Changing a nanobody's contacts with a DUF4864 domain-containing protein, one mutant at a time

The target is a DUF4864 domain-containing protein from Paracoccaceae bacterium, and the binder is a nanobody, a single antibody domain that usually grips its target with three loops, CDR1 to CDR3. Every structure and every binding result described here was computed, and none was measured in a laboratory. Residues are numbered sequentially along each chain as shown, not by an antibody scheme.

Target sequence: MKTIIFSLFLLIWPTASFASDTDTIEIQETISQQISSFQVDDFEKAFTFASPSIKSMFGNSKNFGKMVRRGFPMVWRTKGVTYLELSILNGDPVQRVMITDINAEIFILNYIMTKTDKGWKIRGVTIDERPST

Starting nanobody: QVQLQESGGGLVQAGGSLRLSCKASGIKLSDYWMTWYRQAPGKERELVALIMPNGNFLTVDSVKGRFTISRDNVQNTVYLEMNNLKPEDTAVYYCNAFNERADENYWGQGTQVTVSS

Modelled complex:
Amino acid sequence: MKTIIFSLFLLIWPTASFASDTDTIEIQETISQQISSFQVDDFEKAFTFASPSIKSMFGNSKNFGKMVRRGFPMVWRTKGVTYLELSILNGDPVQRVMITDINAEIFILNYIMTKTDKGWKIRGVTIDERPST
Amino acid sequence: QVQLQESGGGLVQAGGSLRLSCKASGIKLSDYWMTWYRQAPGKERELVALIMPNGNFLTVDSVKGRFTISRDNVQNTVYLEMNNLKPEDTAVYYCNAFNERADENYWGQGTQVTVSS
Repeated sequence: MKTIIFSLFLLIWPTASFASDTDTIEIQETISQQISSFQVDDFEKAFTFASPSIKSMFGNSKNFGKMVRRGFPMVWRTKGVTYLELSILNGDPVQRVMITDINAEIFILNYIMTKTDKGWKIRGVTIDERPST
Repeated sequence: QVQLQESGGGLVQAGGSLRLSCKASGIKLSDYWMTWYRQAPGKERELVALIMPNGNFLTVDSVKGRFTISRDNVQNTVYLEMNNLKPEDTAVYYCNAFNERADENYWGQGTQVTVSS
């Protein structure tokens, strides 16, 4: 990844609806760190990357970890991570991520991101519906 | 306007059973994370059970094997089946609906569950 210069970071121009290169790096680092934390069952660390809304919903990392294992097993035990496009949807950055699970099955996840005083946080994760759903 | 209406609470002896209902209006329940919380006097609200839009669900350890969450998309209602109730289950039980894409969060008014010894 290349270093983002200050003028690029100041994408205050009316270049509507896309994140800067610095934002992209930080968003992907946030997602990567959370997924890495799942691999070693460090749900306390993984929970730190969740948005305030998600933290309020689950209350603690133990409940969050139960949700991850049951609802998103492909990120709990992951064989591969590939970052796809980053887009803006209704004002929110959405990072699409291709996950290869331990059975070599492919999932496309949409990470809905929010900026906080503590950096980028994960507000939600949805799995792309396959044509059959 | 969105409304969540809990019902089914009441007074029950220890070892008894109750079924809580949360009927939703103004939203399609299958698009939401549906969660049961409870709050005892002087304690913080705690998560009890949730069901995701995809149908996956969880319950917390303190109610494992005793409580079951389920959803009826036709009746637009989520249920909490509570068996083998204990005095520590005494609380106001709240229904919550959360949609992460819309950042929407709705609460019901709560229903009291009282378990006597």

In the starting model, the nanobody sat over a greasy, positively charged helical surface of the target and reached across to nearby strands. W33 in CDR1 lay against target residues M57, F58, M67 and F72. From CDR2, L50 met F58, M52 met M67 and G71, and L58 met K66 and M67, while the N56 side chain hydrogen-bonded to the backbone of R70. The framework also took part: L47 touched F58, the Y37 side chain hydrogen-bonded to the backbone of M57, and D61 formed salt bridges with K62 and K66. CDR3 covered the strands, with E100 and R101 near I112, R123, G124 and T126, and F98 back on M57. Each mutant below was built on the running best, which at first was this starting design.

The first mutant carried L50F. L50, in CDR2, packed against the target's F58. The change was predicted to diminish binding greatly, so L50 stayed. The model did not settle on a reliable placement for F50, so there are no new contacts to read. Phenylalanine is bulkier than leucine, and there may have been no room for it.

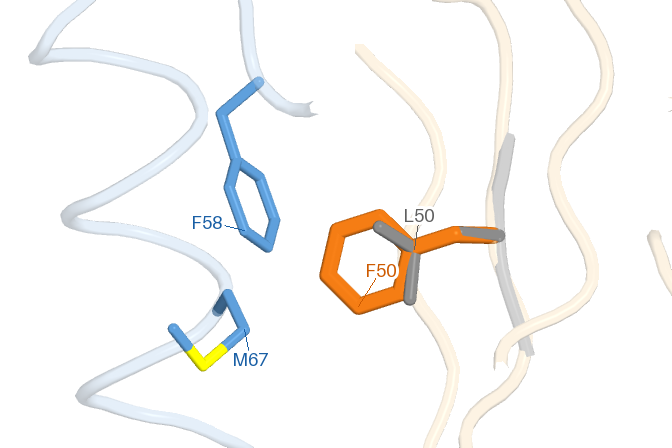
L50F in CDR2, with the old side chain in gray, the new one in orange and target residues F58 and M67 in blue. These views use one predicted model apiece and draw its polar contacts as dashes; only those that persist from model to model count as bonds in the text.

Next came W33L+N54Q. W33 covered M57, F58, M67 and F72 on the target, whereas N54, in CDR2, made only slight contact with G71. Binding was predicted to fall sharply, and neither change was kept. Again the modelled pose was too uncertain to interpret. Leucine is smaller than tryptophan and lacks its aromatic face, which may have mattered, but the pair was not separated and the fault cannot be assigned.

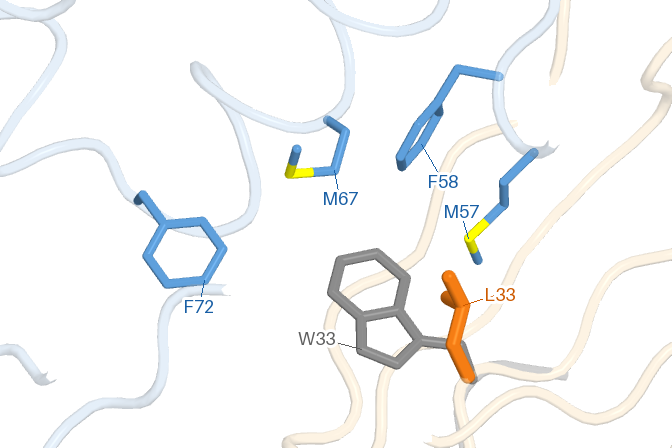
W33L in CDR1, laid onto the earlier pose, with target residues M57, F58, M67 and F72.

F98L+D103G altered two CDR3 positions. F98 packed on the target's M57, and D103 lay against R123. Predicted binding was essentially unchanged, and the running best was kept. L98 still covered M57, while G103 made no lasting contact. The neighboring E100 gained a salt bridge with R123 but lost its backbone hydrogen bond to that residue and its packing on T126. One plausible reading is that M57 accepts either greasy side chain.

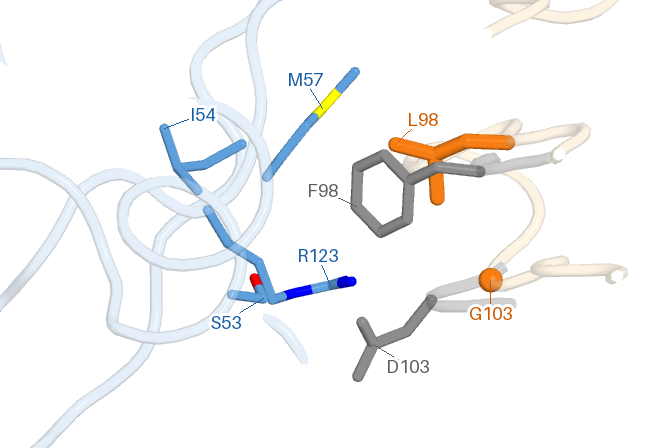
F98L and D103G in CDR3, with target residues S53, I54, M57 and R123.

In the mutant T35W, a small CDR1 residue that only grazed the target's M57 was replaced by the largest side chain available. This was predicted to diminish binding strongly, and T35 remained. No dependable pose emerged. The likely reason is size: tryptophan probably needs more space than this position offers.

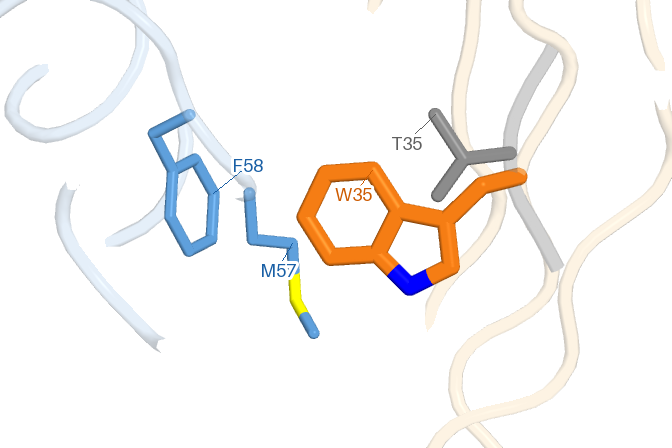
T35W in CDR1, with target residues M57 and F58.

R101S shortened a CDR3 side chain. R101 packed on the target's I112 and hydrogen-bonded to T126. The mutant was predicted to bind less well, so the arginine was retained. S101 made only faint contact with I112 and T126, probably because serine is too small to replace what the longer side chain had covered.

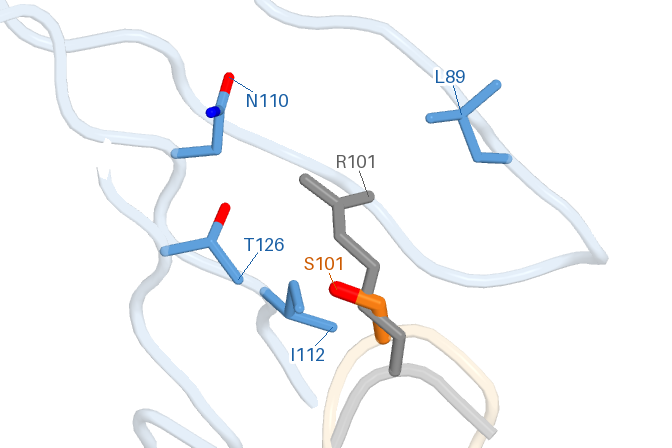
R101S in CDR3, with target residues L89, N110, I112 and T126.

L58W+T59L changed two neighbors at the end of CDR2. L58 packed on K66 and M67 of the target, and T59 had a marginal contact with K66. Together they were predicted to diminish binding by a wide margin, and both were dropped. With no trustworthy pose, the contacts offer no explanation. Both new side chains are larger, so crowding is possible, but which change did the harm is unknown.

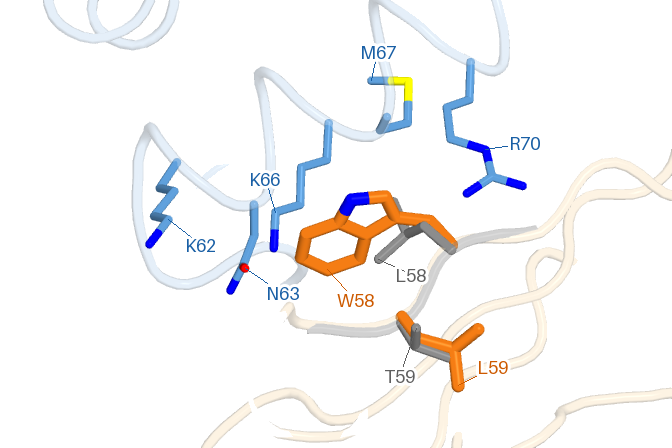
L58W and T59L in CDR2, laid onto the earlier pose, with target residues K62, N63, K66, M67 and R70.

E100M exchanged a charged CDR3 residue for a greasy one. E100 had packed on G124 and T126 of the target, with its backbone hydrogen-bonded to R123. The change was predicted to boost binding by a large margin, and E100M was carried forward as the new running best. M100 packed on G124, V125 and T126, though the backbone hydrogen bond to R123 was gone. L47 also gained contact with N63, while W33 lost F58. The likely gain is that an uncharged side chain suits this patch better than glutamate, whose charge had no salt-bridge partner in the starting model.

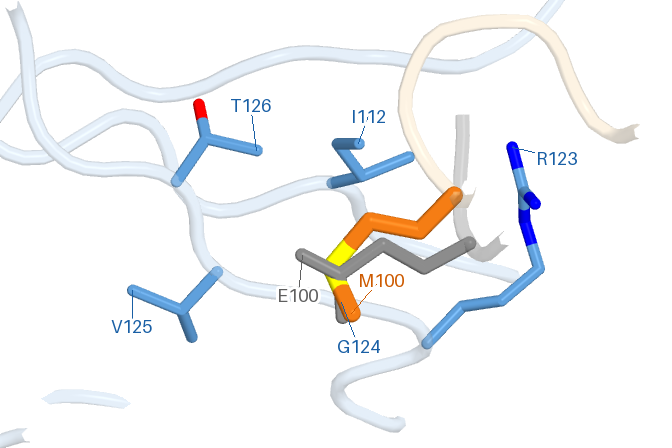
E100M in CDR3, with target residues I112, R123, G124, V125 and T126.

The mutant W33I returned to CDR1, now with M100 in place. W33 was packed on the target's M57, M67 and F72. Predicted binding dropped steeply, and W33 was kept. I33 reached only M57, although R101 gained contact with I112. Isoleucine is probably too small to span what the broad aromatic ring covered.

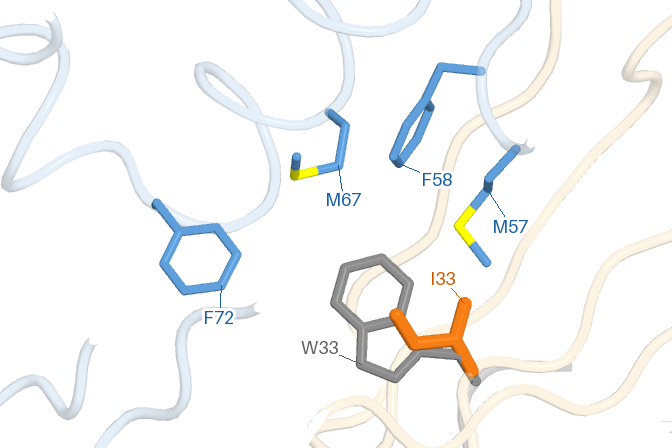
W33I in CDR1, with target residues M57, F58, M67 and F72.

M52T was a change in CDR2, where M52 packed on M67 and G71 of the target. It was predicted to diminish binding severely, and the methionine stayed. T52 held no stable contact with the target. Threonine is shorter and more polar, which probably suits this greasy spot poorly.

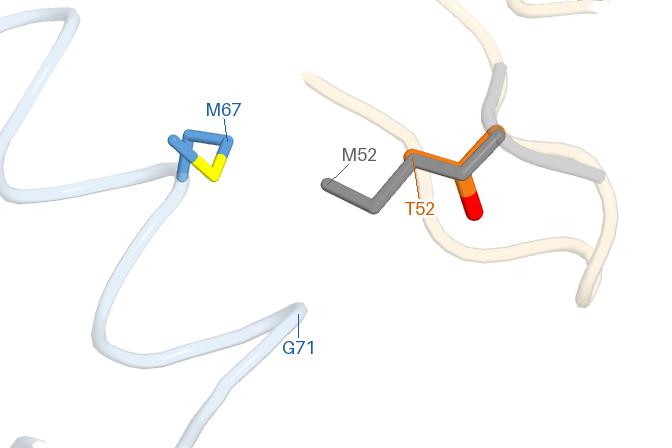
M52T in CDR2, with target residues M67 and G71.

T35F+M100Y combined a CDR1 change with one in CDR3. T35 only brushed M57 of the target, and M100 packed on G124, V125 and T126. The pair was predicted to weaken binding, so neither change was adopted. Yet the modelled contacts had grown: F35 packed on M57 and F58, and Y100 added I112, a backbone hydrogen bond to R123 and a side-chain hydrogen bond to the backbone of V125. W33, however, lost M57. The contacts do not clearly explain the result, nor show which change was responsible.

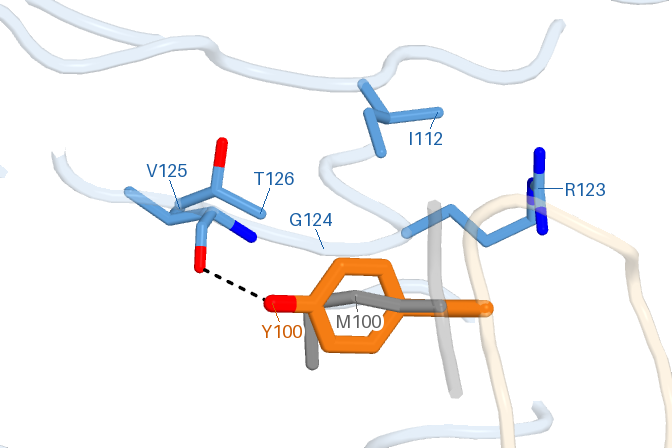
M100Y in CDR3, with target residues I112, R123, G124, V125 and T126.

M52I tested another greasy side chain against the target's M67 and G71, where M52 was packed. Binding was predicted to be weaker, and M52 was retained. I52 only skimmed G71, even as W33 regained F58 and N56 picked up G71. Isoleucine is greasy but shorter than methionine, so it may simply not extend far enough.

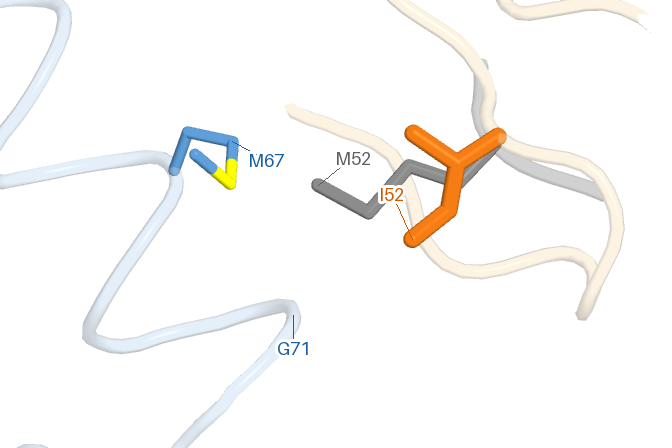
M52I in CDR2, with target residues M67 and G71.

M100Q put a polar, uncharged residue where M100 packed on G124, V125 and T126 of the target. The prediction was close to a tie, and M100 stayed in the running best. Q100 packed on G124, its backbone hydrogen-bonded to R123, and its side chain hydrogen-bonded to the backbone of V125. Those polar contacts may have offset the lost packing. Around it, W33 gained F58, F98 gained I54 and R101 gained a backbone hydrogen bond to R123, while L47 lost F58.

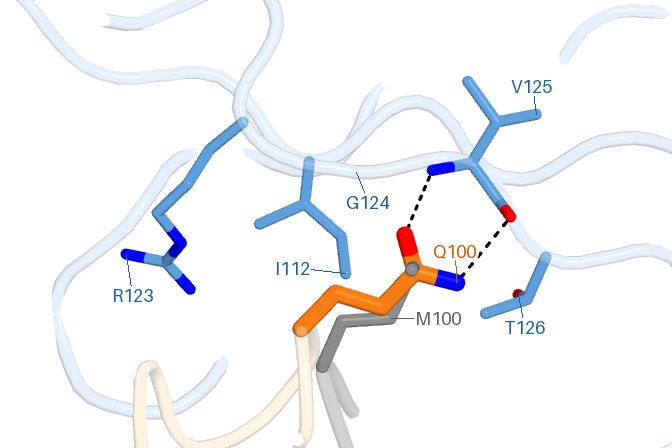
M100Q in CDR3, with target residues I112, R123, G124, V125 and T126.

F98M changed the CDR3 residue resting on the target's M57. It was predicted to leave binding about where it was, and F98 was kept. M98 packed on the same M57, while M100 gained I54 and lost V125. Greasy contact, rather than an aromatic ring in particular, seems to be enough here.

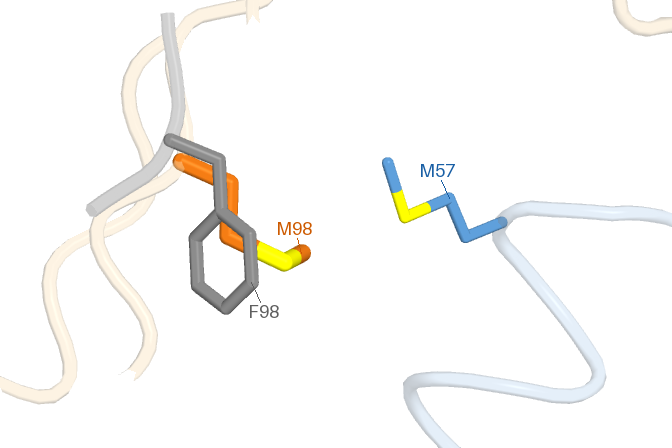
F98M in CDR3, with target residue M57.

F57T+R101L joined a CDR2 change to one in CDR3. The backbone of F57 hydrogen-bonded to R70 of the target; R101 packed on and hydrogen-bonded to T126. Together they were predicted to boost binding, and both were carried forward. T57 kept the backbone hydrogen bond, L101 packed on L89 and I112, and M100 lost V125. Leucine's greasy contact with L89 and I112 may have helped, but the two changes were never tested apart, so the credit stays shared.

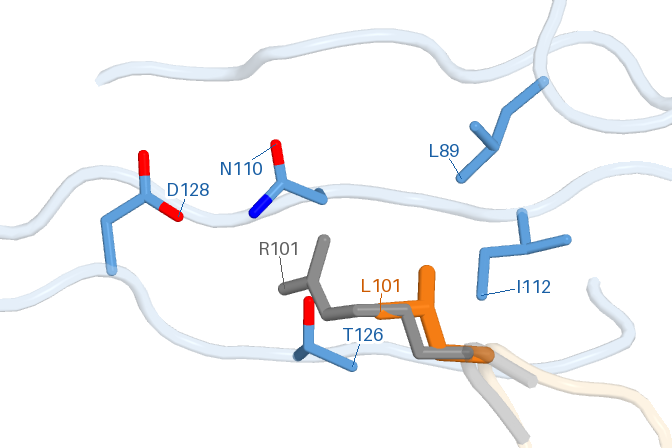
R101L in CDR3, with target residues L89, N110, I112, T126 and D128.

N54R placed a long, positively charged side chain in CDR2, where N54 had no steady contact with the target. Binding was predicted to improve, and N54R joined the running best. R54 packed on I127 and formed a salt bridge with E129. The pairing of opposite charges is the likely reason. N56 also gained G71, while T57 lost its backbone hydrogen bond to R70.

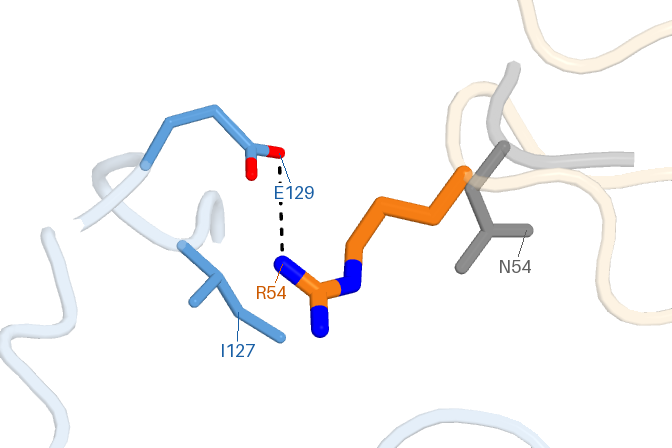
N54R in CDR2, with target residues I127 and E129.

L101V trimmed the CDR3 side chain packed on the target's L89 and I112. Predicted binding barely moved, and L101 was retained. V101 still covered I112 but not L89, which suggests that a somewhat smaller greasy residue can serve here.

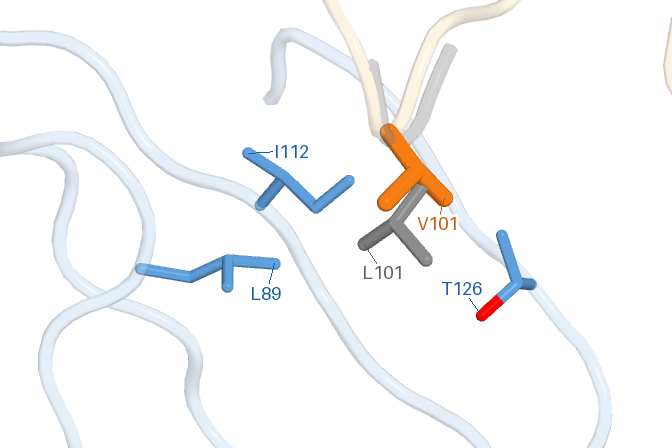
L101V in CDR3, with target residues L89, I112 and T126.

N56S altered a CDR2 residue whose side chain hydrogen-bonded to the backbone of R70 and packed on G71 of the target. The two designs were predicted to be about equal, and N56 stayed. S56 kept the hydrogen bond but lost G71, while T57 regained its backbone hydrogen bond to R70. Keeping a small polar group at this position may be what matters.

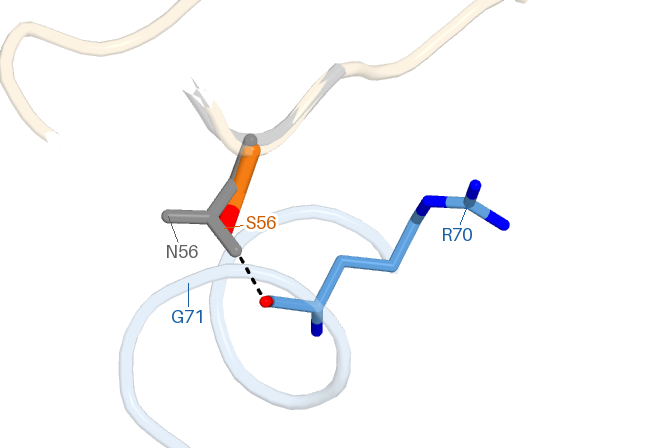
N56S in CDR2, with target residues R70 and G71.

The overall best was therefore the mutant that introduced N54R. It carries four changes from the start, F57T, N54R, E100M and R101L, and was predicted to bind far better than the starting design.

Best design: QVQLQESGGGLVQAGGSLRLSCKASGIKLSDYWMTWYRQAPGKERELVALIMPRGNTLTVDSVKGRFTISRDNVQNTVYLEMNNLKPEDTAVYYCNAFNMLADENYWGQGTQVTVSS

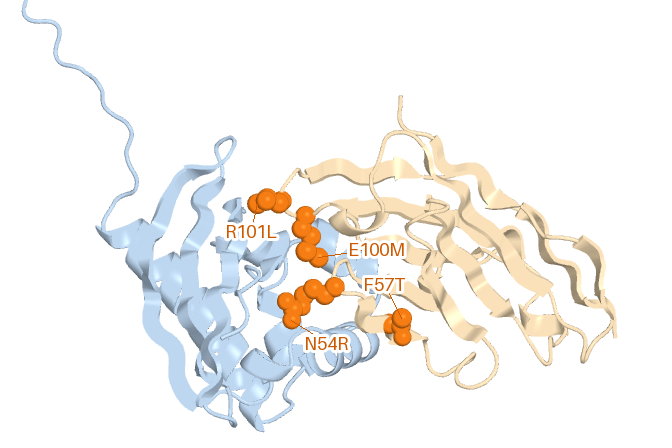
The whole complex, with the target in pale blue, the nanobody in pale orange and the side chains that differ from the start as orange spheres.

What does this target want from a binder? The predictions favor a broad aromatic residue at 33, against M57, M67 and F72: isoleucine was much worse there, as was leucine alongside N54Q. They favor leucine over phenylalanine at 50, and methionine at 52, where threonine and isoleucine both fell short. Position 35 did not take tryptophan, and phenylalanine fared poorly in a pair, so a small residue looks safer. Bulkier residues at 58 and 59 together are best avoided, though the blame is unresolved.

At 54, arginine can reach the target's E129. At 56, asparagine or serine can bond to the backbone of R70. Position 98 tolerates greasy side chains against M57, with leucine seen only beside D103G. At 100, methionine or glutamine is favored over glutamate; tyrosine remains uncertain because it came with T35F. At 101, leucine or valine can cover I112, and serine should be avoided, though leucine's own share of the gain is unproven. D61, paired with K62 and K66, and Y37, bonded to the backbone of M57, were never varied, so their worth is inferred from the modelled contacts alone.